Biochemist: Which surface does this minibinder cover on its target, the putative tail fiber protein with a gp53-like C-terminal domain from the Terrabacteria group?

The target sequence: MSMIQTGKVDLSSDQPIATQGGNTSTFTRVTFPTPFPNGSQVIVLAQTQTFNGPETPGIRLADVNNEGFLIRFNEVNVNANVRSDGLHTSETVGWLATTV

The starting binder: DNNFSLRETFSPRVQRHRRNLLRQFRDAMNALSGEDRRELQRAFVRYLEDAAETSRRNPELRRAFAHEARAVAAGQWEALLAEDQ

The two are predicted to dock like this:
Amino acid sequence: MSMIQTGKVDLSSDQPIATQGGNTSTFTRVTFPTPFPNGSQVIVLAQTQTFNGPETPGIRLADVNNEGFLIRFNEVNVNANVRSDGLHTSETVGWLATTV
Amino acid sequence: DNNFSLRETFSPRVQRHRRNLLRQFRDAMNALSGEDRRELQRAFVRYLEDAAETSRRNPELRRAFAHEARAVAAGQWEALLAEDQ
């Protein structure tokens, strides 16, 4: 039987557009309300569910495991003058996690 | 007319990543049978319906989530994934 959890997190980015891969020091940790069994393989779907800024920001996931995952917005330039989150506006991100 | 679909609100890089994750969920559902498959399908539909409610102040985004919920409920994964092609 697959185990499934859902939740929401409010995110904003007060960091510049990330230019270096591998560094997760600015990510937000989402902890599952109930950890999946140790050794579970977990997948996560996450996406913004609001449109408060001028454009939808990118999402980066990292360190997905049985206890939770790391997540951050990654601003994208719409053009030279417009960024996806505008003034670092907060958006609600919904997530669904399931064992596989 | 699909001006505010979830596909159109994400950058191409984010869309590709999201599409890969959706394929993983489809494949997970297809590997299940009976009640387990129905439970995952219902959970994903409920997730998308809740996302539509969360988006209620933006009618276009709300319609996009509602569309996705209907497609998943009907098992129309290939049609949904093809919308990004």

Structural biologist: Mainly a face of strands, where the binder's second and third helices lie over target I4, I43, L45, L96 and T98, with polar K8, Q47 and Q49 alongside. Every structure and outcome here is computed rather than measured.

Biochemist: Binder L32, in a loop, grazes target S2, and A51 in helix 3 rests on target Q49. Does L32N+A51H weaken or strengthen the association?

Structural biologist: It is predicted to weaken it greatly, leaving no reliable pose. Histidine may crowd Q49, but the two mutations can't be separated.

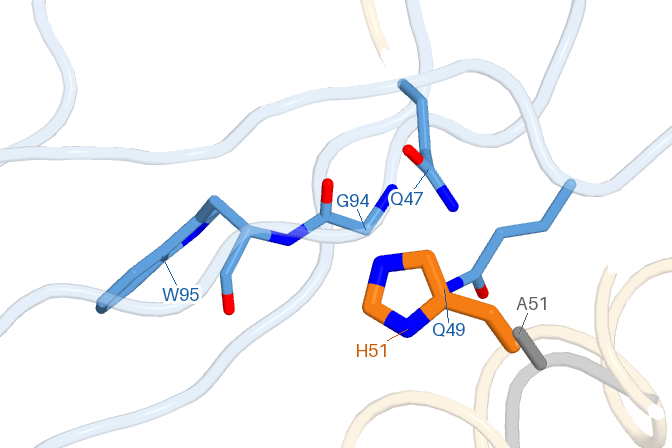
A51H overlaid on the parent's pose near target Q47, Q49, G94 and W95, with the old side chain gray, the new one orange and target residues blue. In every panel, a dashed line is a polar contact in that particular model; the discussion ignores those that don't recur across predictions.

Biochemist: Binder S55 in helix 3 hydrogen-bonds to the backbone of target Q49. Which binds more tightly, S55A or the parent?

Structural biologist: Neither; the predictions look equivalent, so the parent stays. Alanine only brushes Q49, while binder R18 gains a hydrogen bond to target Q47 and some packing shifts. The serine hydroxyl seems dispensable.

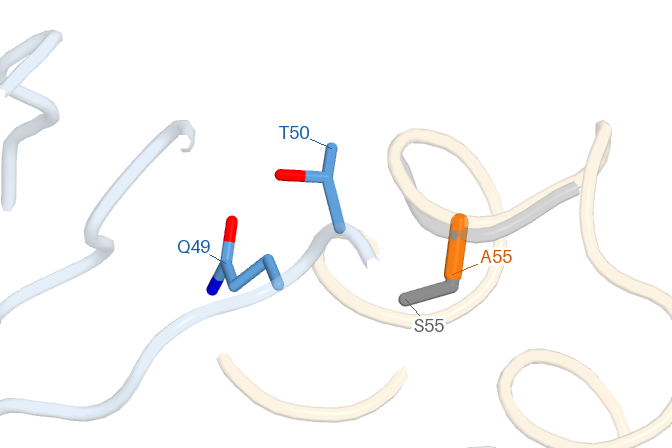
S55A beside target Q49 and T50.

Biochemist: Binder F25 in helix 2 lies against target I43, V44, L45, L96 and T98. If F25E were built, would it beat the parent?

Structural biologist: Probably not; it is expected to fall far short, and no dependable complex emerges. Burying a carboxylate against this largely hydrophobic patch would cost it its water without supplying a countercharge.

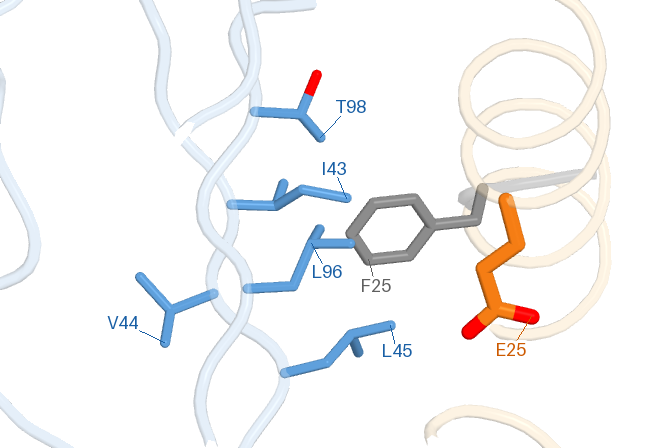
F25E among target I43, V44, L45, L96 and T98.

Biochemist: Binder S11, in a loop, just reaches target V76. Is S11V predicted to bind more strongly?

Structural biologist: No, more weakly, and its placement is uncertain. So faint a contact explains little, though a branched valine might suit the loop's backbone poorly.

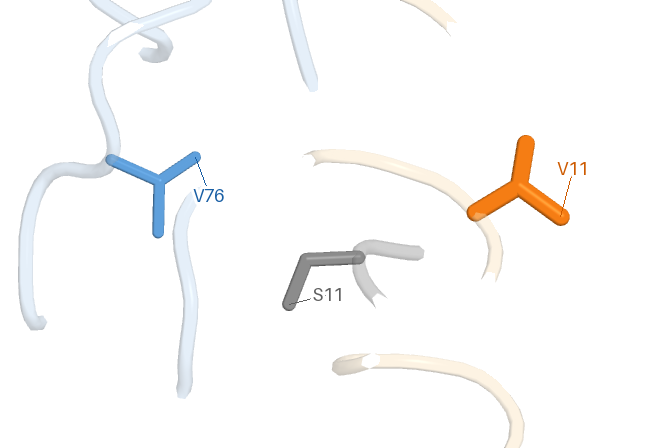
S11V overlaid on the parent's pose near target V76.

Biochemist: Binder V14 in helix 2 lightly touches target G58. Would V14L bind more weakly than the parent, or more strongly?

Structural biologist: More weakly, by the prediction, with no trustworthy pose. The longer leucine may lack room there.

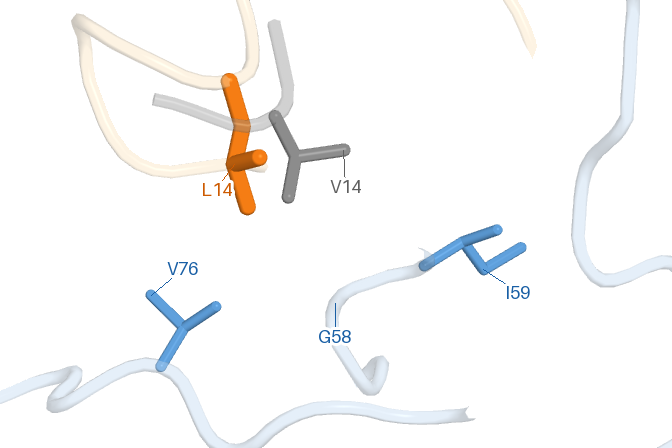
V14L near target G58, I59 and V76.

Biochemist: Binder T9 in helix 1 makes a backbone hydrogen bond with target T56, and F65 in helix 4 leans on target Q47 and Q49. Does T9E+F65L weaken or strengthen binding?

Structural biologist: It weakens predicted binding sharply, and the binder finds no settled position. The added charge, the loss of a flat ring against the glutamines, or both could be responsible.

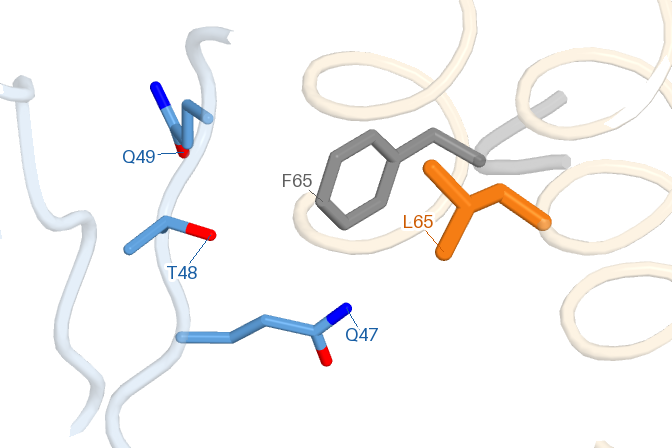
F65L beside target Q47, T48 and Q49.

Biochemist: Binder Y47 in helix 3 contacts target T6, L45, G94, W95 and L96 and hydrogen-bonds to the G94 backbone, while S55 bonds to the Q49 backbone. Which is tighter, Y47F+S55A or the parent?

Structural biologist: The parent, as modelled; the variant has no convincing pose. Since S55A alone is neutral, suspicion falls on Y47F. Phenylalanine keeps the ring but lacks the hydroxyl that probably anchors it to the strand.

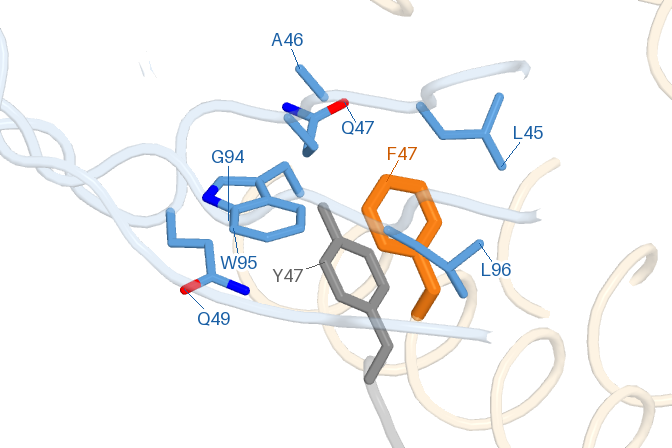
Y47F among target L45, A46, Q47, Q49, G94, W95 and L96.

Biochemist: Binder T54 in helix 3 hydrogen-bonds to target K8 and nestles against Q49 and T92. Would T54L beat the parent?

Structural biologist: Probably not; it is predicted to be far weaker, without a credible complex. Leucine cannot accept the lysine's hydrogen bond and may be too bulky for this polar spot.

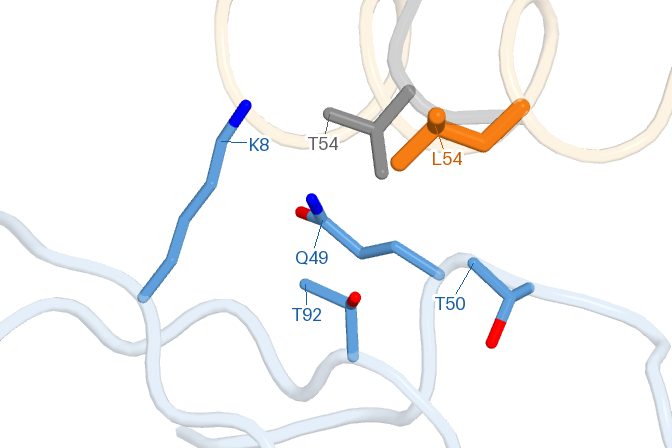
T54L near target K8, Q49, T50 and T92.

Biochemist: Binder L40 in helix 3 sits on target I4 and T98. Is L40F predicted to bind more strongly?

Structural biologist: Yes, much more strongly, and it becomes the parent. The ring keeps both contacts and reaches target M3. The pose shifts: binder F25 trades target V44 for I4 and A97, and R18 bonds to target Q47, although binder F4 leaves target F51 and D36 loses its bond to target M1. The larger side chain likely fills this hydrophobic corner better and reseats the helices.

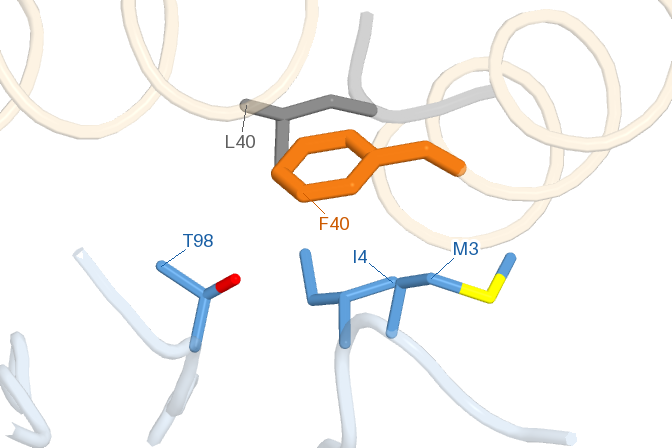
L40F against target M3, I4 and T98.

Biochemist: Binder F25 now covers target I4, I43, L45, L96, A97 and T98. Would F25Y be weaker or stronger?

Structural biologist: Much weaker in the prediction, with no reliable docking. As with glutamate, the patch seems to reject a polar group, even a hydroxyl on the same ring.

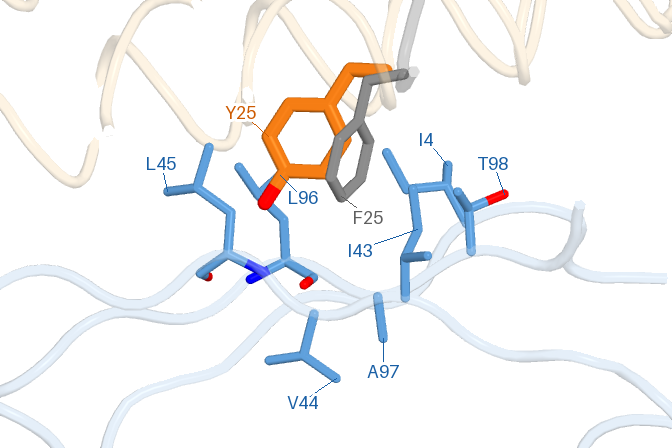
F25Y overlaid on the parent's pose among target I4, I43, V44, L45, L96, A97 and T98.

Biochemist: Binder N2, in the opening loop, touches target V82. Does N2Q weaken or strengthen the association?

Structural biologist: It weakens it, according to the model. Glutamine makes no lasting target contact, and binder L61 slips off target Q49. Why such a modest change matters is unclear.

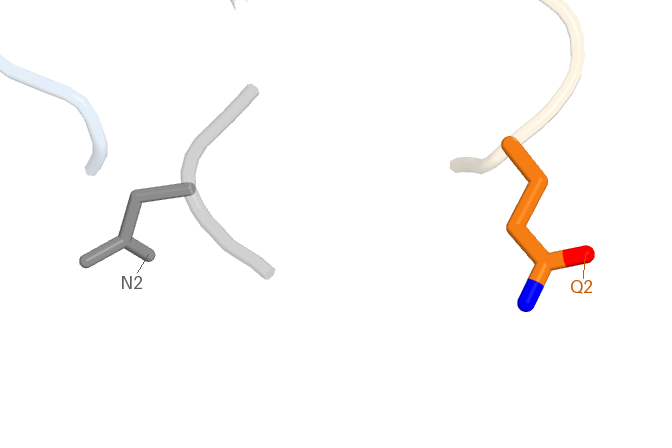
N2Q with the parent overlaid on the variant's pose and no target residue close enough to draw.

Biochemist: Binder N20 and A31, both in helix 2, have no persistent target contact. Which binds more tightly, N20S+A31R or the parent?

Structural biologist: The variant is predicted to, so both mutations carry forward. S20 stays clear of the target, and R31 skims target T99 and V100. Binder T9 gains a hydrogen bond to target T56, while L61 loses Q49. These small changes don't clearly explain the gain, and neither mutation can be credited alone.

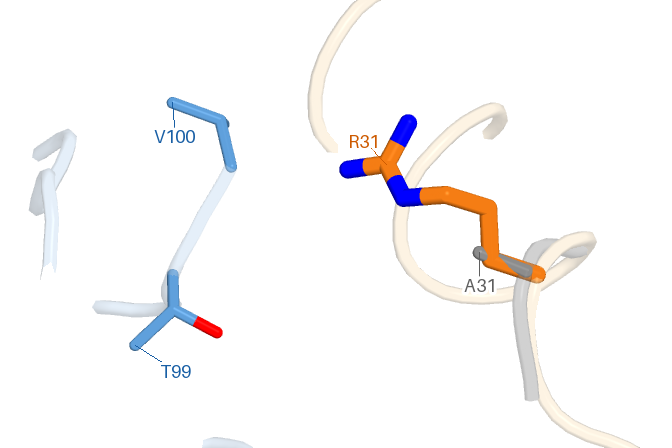
A31R near target T99 and V100.

Biochemist: Binder S5 in helix 1 brushes target E55 and T56, and F25 still occupies the patch around L45 and L96. Would S5T+F25Q beat the new parent?

Structural biologist: Probably not; it is expected to fall well short, and its pose is unresolved. A polar amide at 25 fits the earlier losses there, though S5T may contribute.

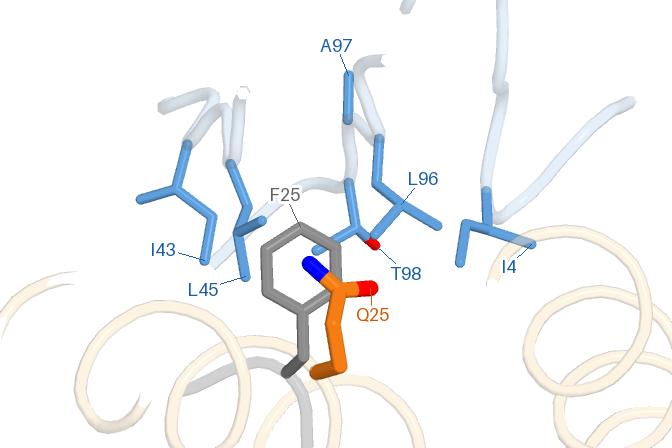
F25Q overlaid on the parent's pose among target I4, I43, L45, L96, A97 and T98.

Biochemist: Binder F65 rests on target Q47 and Q49. Is F65Y predicted to bind more strongly?

Structural biologist: No, more weakly. Tyrosine bonds to the target T48 backbone and keeps Q49, but no longer packs against Q47. Binder S55 and L61 gain contacts with Q49, whereas Y47 loses its hydrogen bond to it and L6 leaves target F51. The new bond may come at the expense of the surrounding fit.

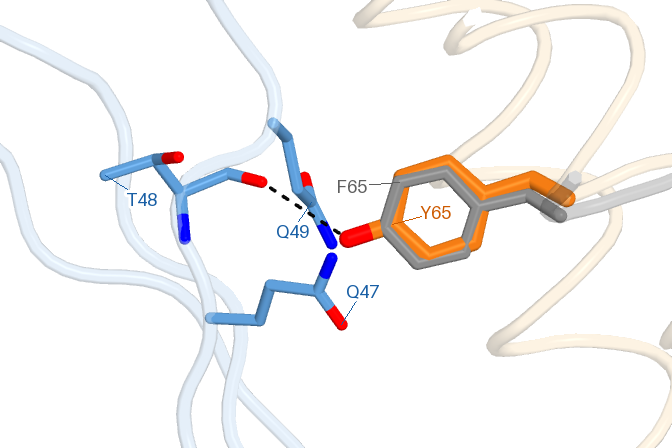
F65Y beside target Q47, T48 and Q49.

Biochemist: Binder Q24 in helix 2 lies on target I43, and F40 on M3, I4 and T98. Would Q24R+F40V be weaker or stronger?

Structural biologist: Far weaker, the prediction says, with no well-defined complex. Valine would plausibly underfill the corner where phenylalanine outdoes leucine, but the arginine beside I43 could also hurt.

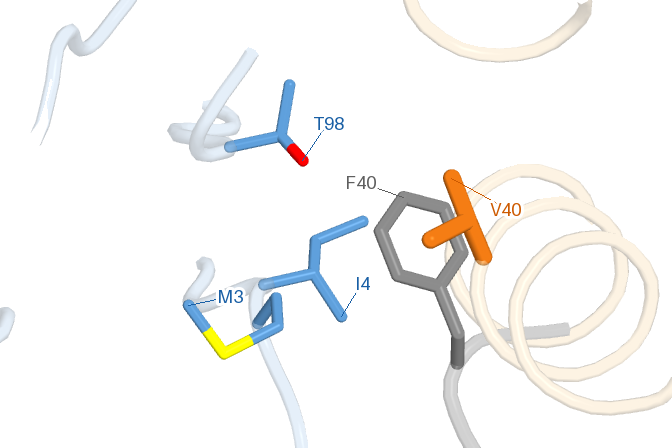
F40V near target M3, I4 and T98.

Biochemist: Binder F44 in helix 3 presses on target I4 and L96. Does F44L weaken or strengthen binding?

Structural biologist: It weakens predicted binding substantially, although leucine touches the same residues. Binder R18 gains packing on target Q47, but hydrogen bonds from T9 to target T56 and from Y47 to the target W95 backbone disappear. The ring's bulk may help hold its neighbors in place.

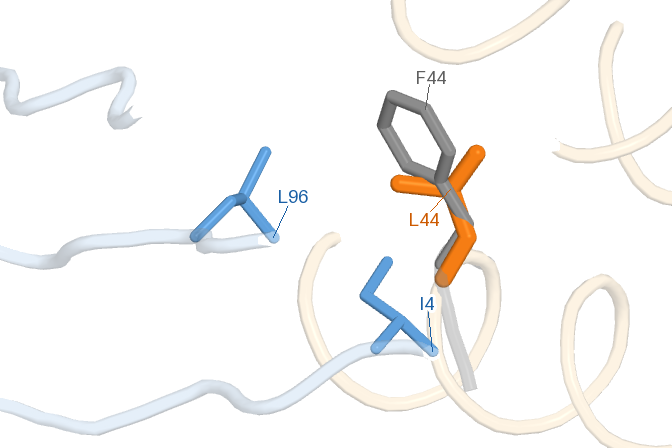
F44L against target I4 and L96.

Biochemist: Binder D50 in helix 3 forms a salt bridge with target K8, and S55 bonds to the Q49 backbone. Which is tighter, D50S+S55A or the parent?

Structural biologist: Neither; they are predicted to be about even, and the parent stays. S50 hydrogen-bonds to K8, and A55 makes a backbone-to-backbone bond with Q49, while binder L6 loses target F51. Neutral hydrogen bonds seem able to replace the salt bridge.

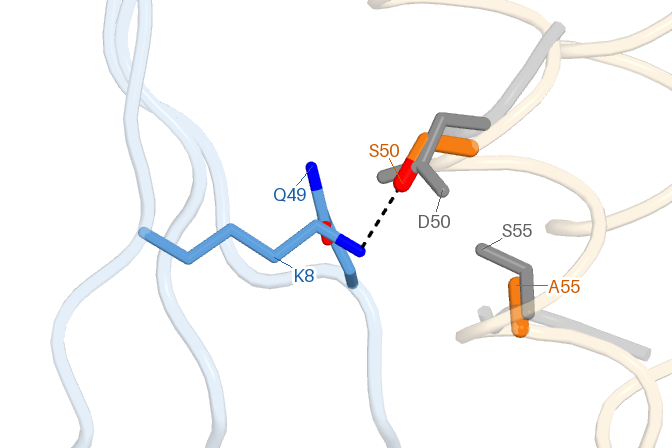
D50S+S55A beside target K8 and Q49.

Biochemist: Which design comes out best overall?

Structural biologist: The one carrying N20S+A31R+L40F, with a confidently modelled interface and much stronger predicted binding than the start.

Its sequence: DNNFSLRETFSPRVQRHRRSLLRQFRDAMNRLSGEDRREFQRAFVRYLEDAAETSRRNPELRRAFAHEARAVAAGQWEALLAEDQ

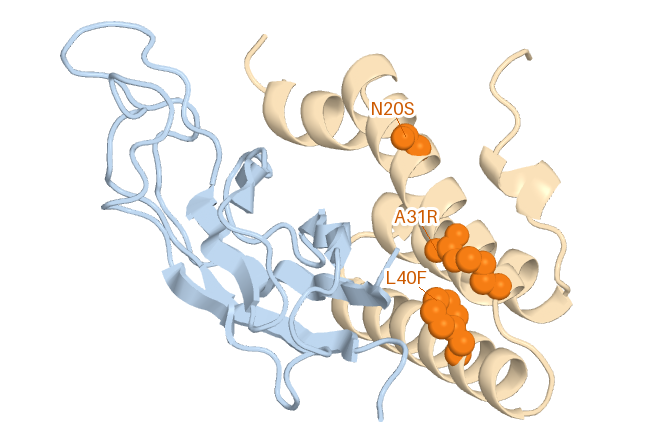
The whole final complex, with the target pale blue, the binder pale orange and side chains that differ from the start as orange spheres.

Biochemist: So what does this target want from a binder?

Structural biologist: The predictions favor phenylalanines at binder 25, 40 and 44, covering the hydrophobic surface around target M3, I4, L45, L96 and T98. Beside them, they favor tyrosine at 47, bonding to the target G94 and W95 backbone, threonine at 54 facing K8, and phenylalanine over tyrosine at 65, against Q47 and Q49. Binder 50 and 55 tolerate serine and alanine respectively, and S20 with R31 helps as a pair. The predictions argue against polar groups at 25, smaller side chains at 40 or 44 and leucine at 54, and even light contacts at 2, 11 and 14 prove sensitive to larger replacements.